# Mutating a minibinder against a CRAL-TRIO domain protein

The target is a CRAL-TRIO domain-containing protein from Thalassiosirophycidae.

Target sequence: MNTLAVASFLAGISSSSAFSSAIISSKPSLQSLLTTHQSEIDSLKSIATSISTNEAISPKNDVFYLRYILEPAYADADERETALKSNIDWRMNEGLSIVTSAHDAIALAVSSDDGRWKNDPVRQAAPHSSKINEYITTTQCITTTLPSTNDLVYCIRAGKIDDAALMSAVSIDNMVDFFLYCKEVNAQIADRNSLQSDSLVKIITCNDLTSVKLIGGSKDFRSSLSLASKKANGLYPSLNGKTLLLNLPKLLGALVKLFTPLLPKAVVERISFANGPLGSVEDLREIVLGGKGREEFVKEVGELAYD

Starting binder: MSERERRRERRERKLDRILEDLQDMIDELDEEAEEDDDDDEDNIIAYQFLTVLLLIVAQNYDEIRRNLP

All structures and changes in binding described here are computed predictions, not measurements.

## 1. How does Gln23Leu + Ile44Leu + Phe49Leu compare with the starting binder?

It is expected to enhance affinity and becomes the parent. In the binder's first helix, Leu23 gives up hydrogen bonds to target Ser223 but stays against Arg222. In its second, Leu44 reaches target Ile215, while Leu49 loses Leu252 but keeps Leu255, Val256 and Phe259. Leucine plausibly suits these nonpolar patches, though no single mutation can be credited.

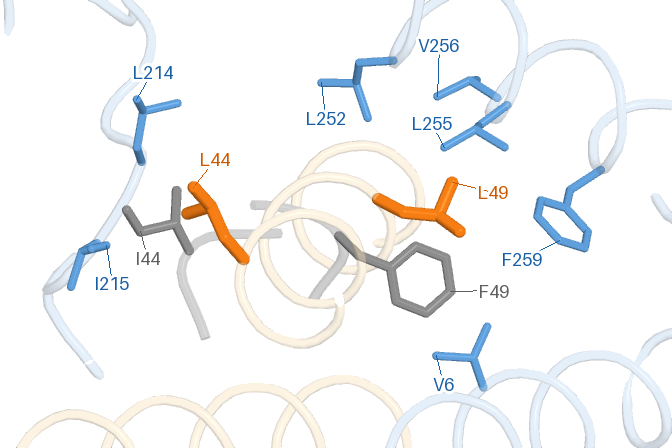
Phe49Leu and Ile44Leu, old side chains gray and new ones orange, with target residues including Ile215, Leu255 and Phe259 in blue. Only one of the repeated predictions is pictured each time, with dashes for its possible hydrogen bonds; some don't hold up in repeat predictions, and the text doesn't count them.

## 2. What does Leu19Lys + Leu50Ala do?

The mutant ranks far lower. Leu19, in the first helix, rests against target Lys230; lysine only grazes it and may be repelled by the like charge. Neither residue at position 50 holds a steady target contact.

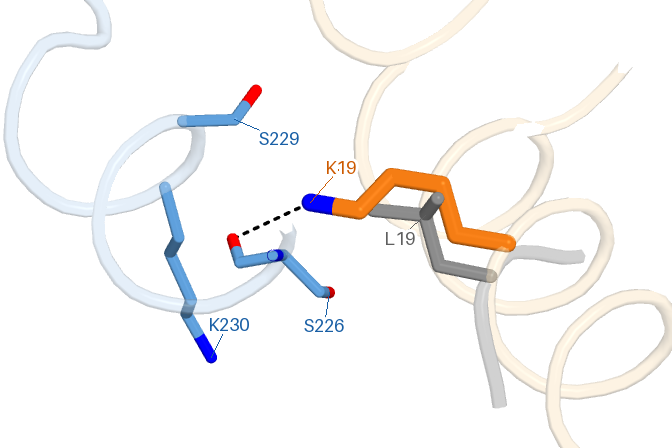
Leu19Lys with target Ser226, Ser229 and Lys230.

## 3. How does Arg4Lys + Leu23Phe fare?

It is expected to be a much weaker binder. The parent's Arg4 forms salt bridges with target Asp76 and Glu79, and Leu23 lies against Arg222. The mutant cannot be placed reliably on the target, so contacts offer no explanation.

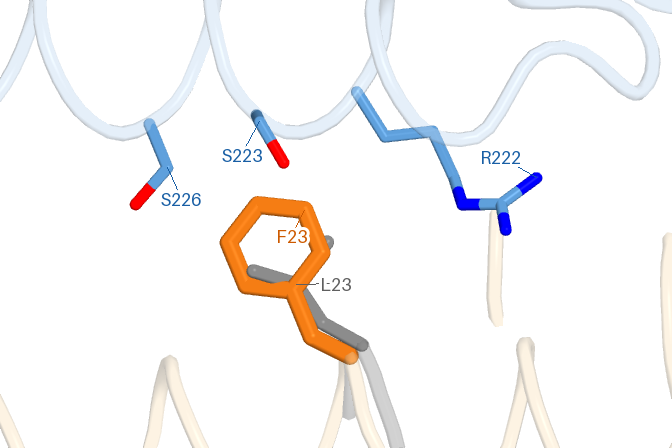
Leu23Phe with target Arg222, Ser223 and Ser226.

## 4. Where does Glu12Gln + Leu22Phe + Leu49Asn rank?

Lower than the parent. Asn49 hydrogen-bonds to the backbone of target Lys250 and Leu252 but leaves Val256 and Phe259; a polar amide probably suits this greasy patch poorly. In the first helix, Phe22 picks up target Phe259, and position 12 still only brushes Asn233.

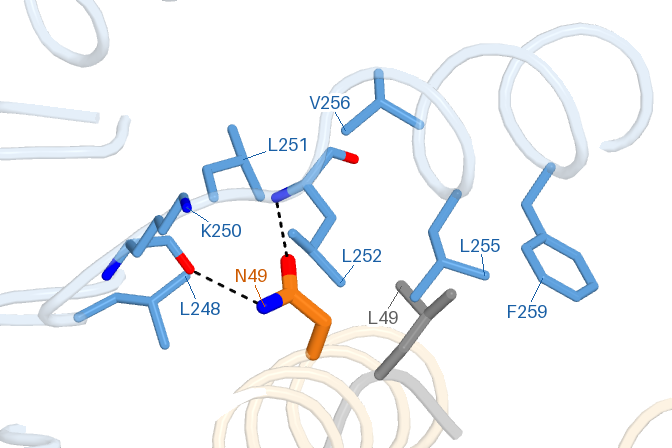
Leu49Asn with target Lys250, Leu252, Val256 and Phe259.

## 5. What follows from Leu19Tyr + Asp62Leu?

A large reduction in affinity is expected. Tyr19 meets target Ser226 instead of Lys230, while Leu62, in the second helix, loosens aspartate's contact with target Asn233. Binder Asp16 also loses target Lys230, as in mutant 2, hinting that replacing Leu19 unsettles this area.

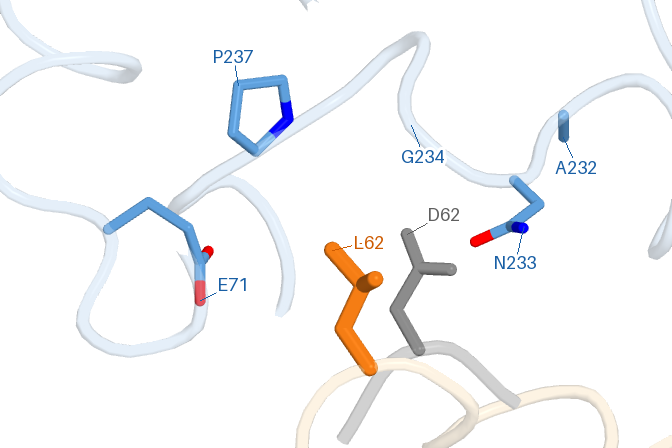
Asp62Leu with target Glu71, Asn233 and Pro237.

## 6. How does Tyr47Pro + Gln59Ala compare?

It comes out far behind in the prediction. Proline loses Tyr47's packing with target Leu214 and hydrogen bonds to Gly217 and Arg222, and may distort the second helix. Ala59 touches target Thr205 but lacks glutamine's hydrogen bonds to Asn207 and Asn240.

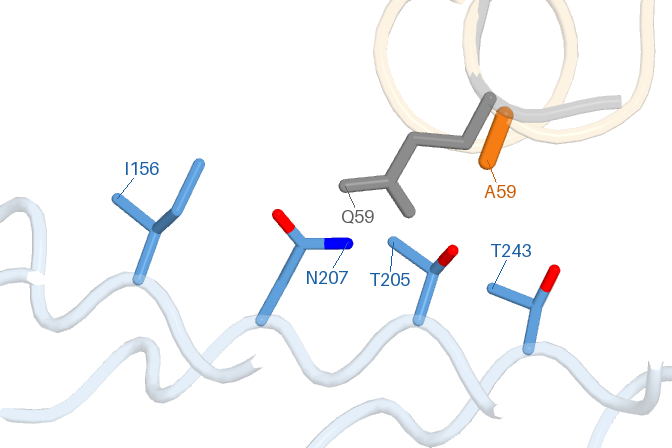
Gln59Ala with target Thr205, Asn207 and Thr243.

## 7. What happens with Arg4His + Met25Trp + Ile64Lys?

This mutant ranks much lower. Mostly uncharged histidine replaces a salt-bridging arginine, a charge replaces the isoleucine against target Val267, and tryptophan adds bulk where Met25 has no steady target contact. No dependable bound structure emerges, leaving the cause open.

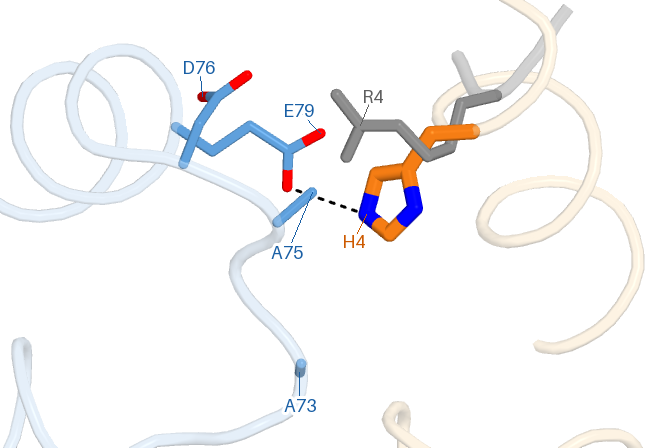
Arg4His with target Ala75, Asp76 and Glu79.

## 8. What is the effect of Arg4Lys + Glu32Gln?

Predicted affinity is essentially unchanged, and the parent stays. Lys4 only skims target Glu79, and position 32, in the first helix, remains off the interface. Arg4's salt bridges thus look dispensable, which casts suspicion on Leu23Phe in mutant 3.

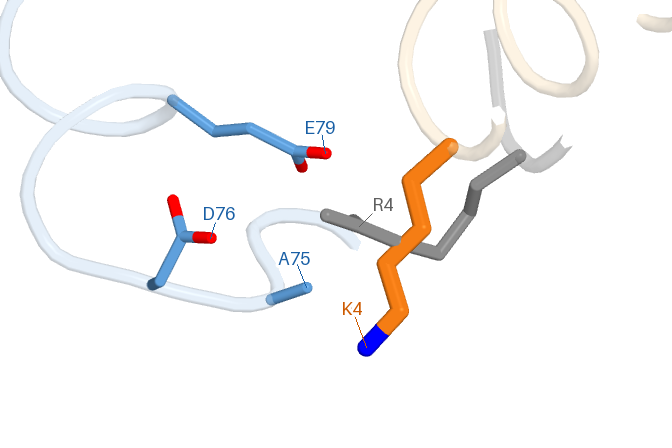
Arg4Lys with target Ala75, Asp76 and Glu79.

## 9. How does Leu22Ile + Tyr47Leu + Asn67Gly fare?

It ranks about level with the parent, which is retained. Ile22 gains target Phe9, Leu47 sheds tyrosine's hydrogen bonds, and Gly67, near the binder's end, slackens contact with target Pro264. Either these contacts matter little or the changes cancel.

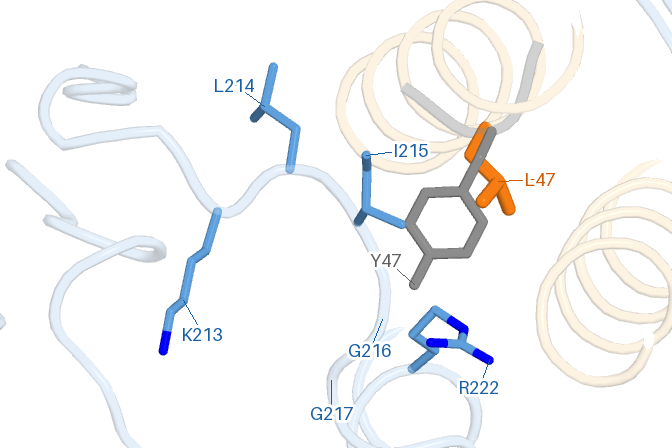
Tyr47Leu with target Leu214, Ile215, Gly217 and Arg222.

## 10. What does Arg8Lys + Leu54His do?

Little change in affinity is expected, so neither mutation is kept. Lys8, in the first helix, loses the salt bridge to target Glu79. His54, in the second, preserves packing against target Arg222 and adds a hydrogen bond to Ser226, suggesting that this spot tolerates polarity.

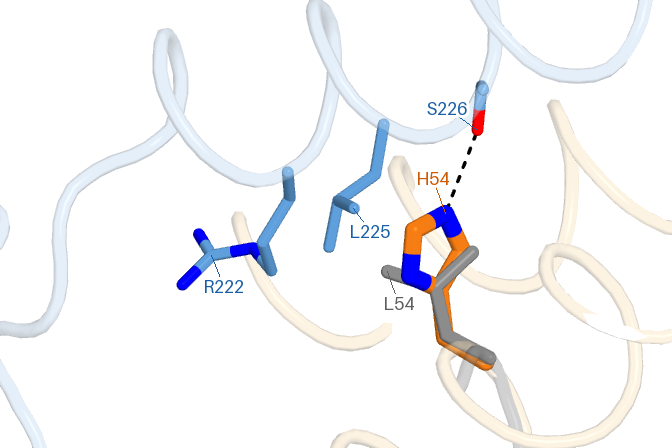
Leu54His with target Arg222, Leu225 and Ser226.

## 11. Where does Leu49Ile + Ile64Lys rank?

Far below the parent. Ile49 touches the same target residues as leucine, whereas Lys64 abandons target Val267 and only grazes Asn233. Losing that hydrophobic contact is a plausible cause, consistent with mutant 7, though Ile49 may contribute.

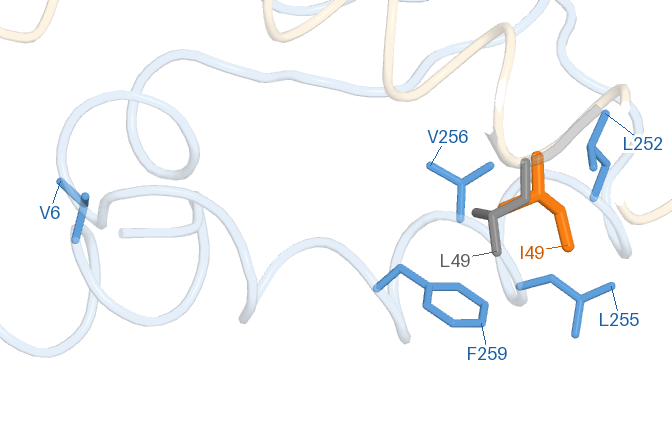
Leu49Ile with target Leu255, Val256 and Phe259.

## 12. What comes of Tyr61Trp + Glu63Tyr?

A much weaker binder is expected. Late in the second helix, Trp61 keeps target Asn233 and adds Lys230. Tyr63 hydrogen-bonds to target Arg270 but loses glutamate's salt bridge to it and hydrogen bond to Asn240. The missing charge, the added bulk or both may be responsible.

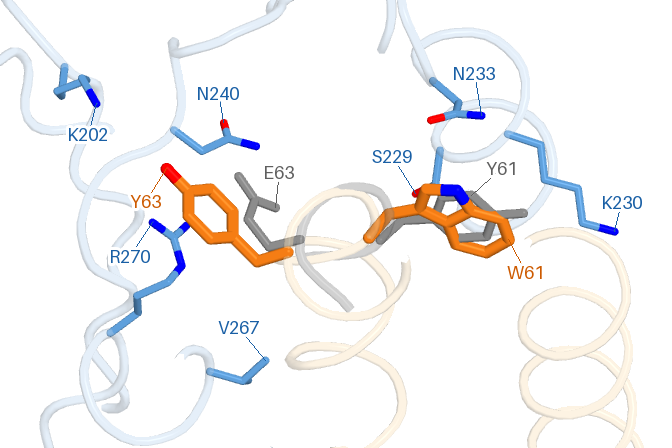
Glu63Tyr and Tyr61Trp with target Lys230, Asn233, Asn240 and Arg270.

## 13. How does Lys14Glu + Gln59Tyr compare?

It comes out behind in the prediction. Position 14, in the first helix, has no steady target contact either way. Tyr59 still hydrogen-bonds to target Asn207, but its backbone bond to Asn240 goes, as does binder Leu55's contact with Asn207. The ring may fit this polar site less well than glutamine.

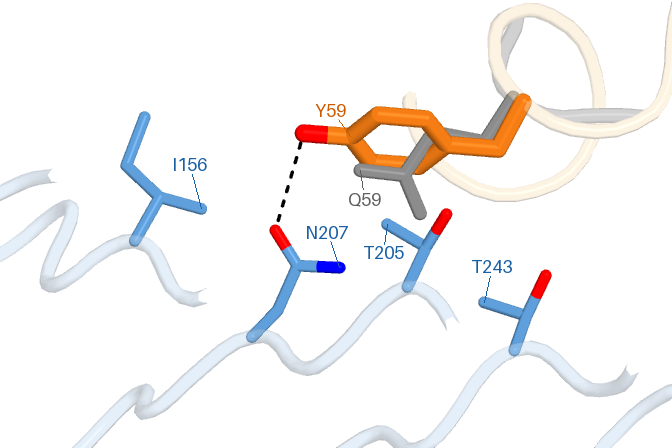
Gln59Tyr with target Thr205, Asn207 and Thr243.

## 14. What happens with Arg8His + Leu50Asn?

The pair is expected to reduce affinity. His8 loses the salt bridge to target Glu79, but so does Lys8 in mutant 10, without evident cost. Position 50 has no steady target contact before or after, so contacts explain little; asparagine may destabilize the second helix.

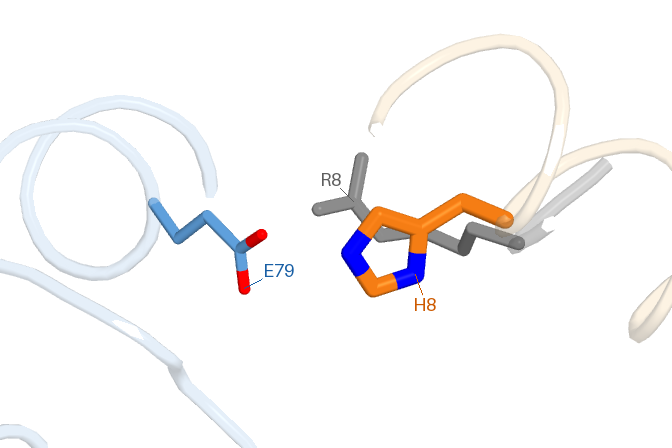
Arg8His with target Glu79.

## 15. How does Glu32Arg + Leu54Ala + Ile64Val fare?

It falls far behind in the prediction. Ala54 no longer reaches target Arg222, which both leucine and histidine do, so lost packing may be the cost. Val64 keeps target Val267 and adds Pro264, while Arg32 stays off the interface. Their shares cannot be separated.

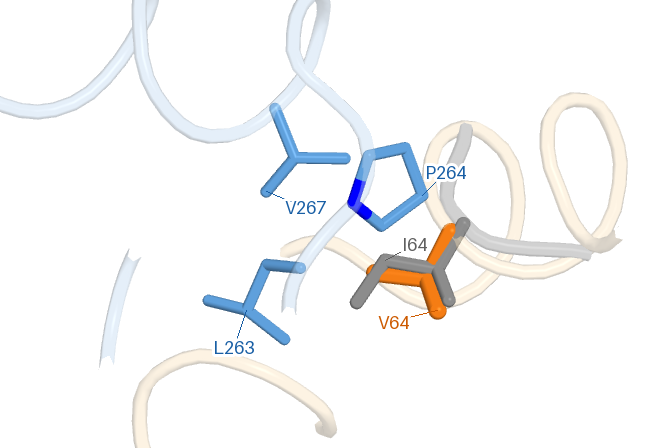
Ile64Val with target Leu263, Pro264 and Val267.

## 16. What is the effect of Glu34Arg + Thr51Leu?

The mutant is expected to be a stronger binder and becomes the parent. Neither original residue holds a steady target contact. Arg34, in the first helix, now brushes target Gly216 and Gly217, and Leu51, in the second, lies against Arg222. Leucine's longer reach and greater helix preference may help, though neither mutation is tested alone.

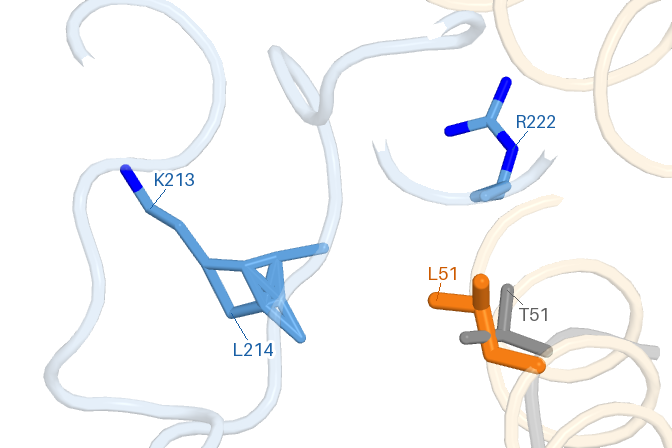
Thr51Leu with target Lys213, Leu214 and Arg222.

## 17. Where does Tyr47Leu + Gln48Gly rank?

Higher than the new parent, and both mutations are kept. Leu47 trades hydrogen bonds to target Leu214 and Arg222 for nonpolar contact with Leu214 and Ile215. Gly48 largely withdraws from target Leu214 and Leu252. Removing polar groups may suit this hydrophobic surface, but Leu47 also appears in the neutral mutant 9, so context probably matters.

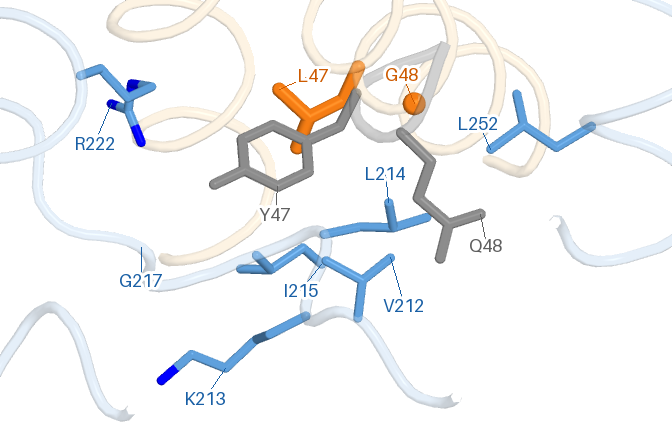
Tyr47Leu and Gln48Gly with target Leu214, Ile215, Arg222 and Leu252.

## What the target wants from a binder

Mutant 17 is the best design and ranks far above the start, carrying Gln23Leu + Glu34Arg + Ile44Leu + Tyr47Leu + Gln48Gly + Phe49Leu + Thr51Leu.

Final binder: MSERERRRERRERKLDRILEDLLDMIDELDEEAREDDDDDEDNLIALGLLLVLLLIVAQNYDEIRRNLP

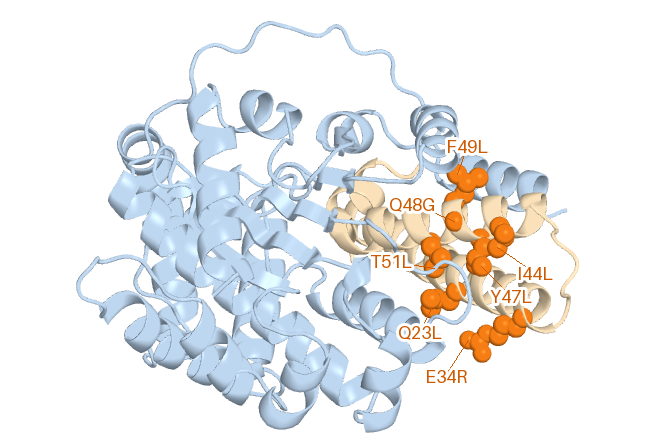
The final complex, target pale blue and binder pale orange, with side chains that differ from the start as orange spheres.

The predictions favor a largely aliphatic second helix. Binder Leu44, Leu47 and Leu51 cover target Leu214 and Ile215, with glycine accepted at 48. Leu49 meets target Val256 and Phe259, the unvaried Ile56 meets Leu245 and Ile271, and Ile64 meets Val267. Around target Arg222, they favor leucine at binder position 23 and a side chain large enough to reach it at 54.

The favored polar contacts are binder Gln59 with target Asn207 and Asn240, and binder Glu63 with target Arg270. Salt bridges from binder positions 4 and 8 appear less important.

Since mutations always come in groups, the cautions are tentative. The predictions disfavor replacing binder Leu19 or Leu50, and point away from proline at 47, asparagine at 49, alanine at 54, lysine at 64 and aromatic rings at 23, 59 or 63.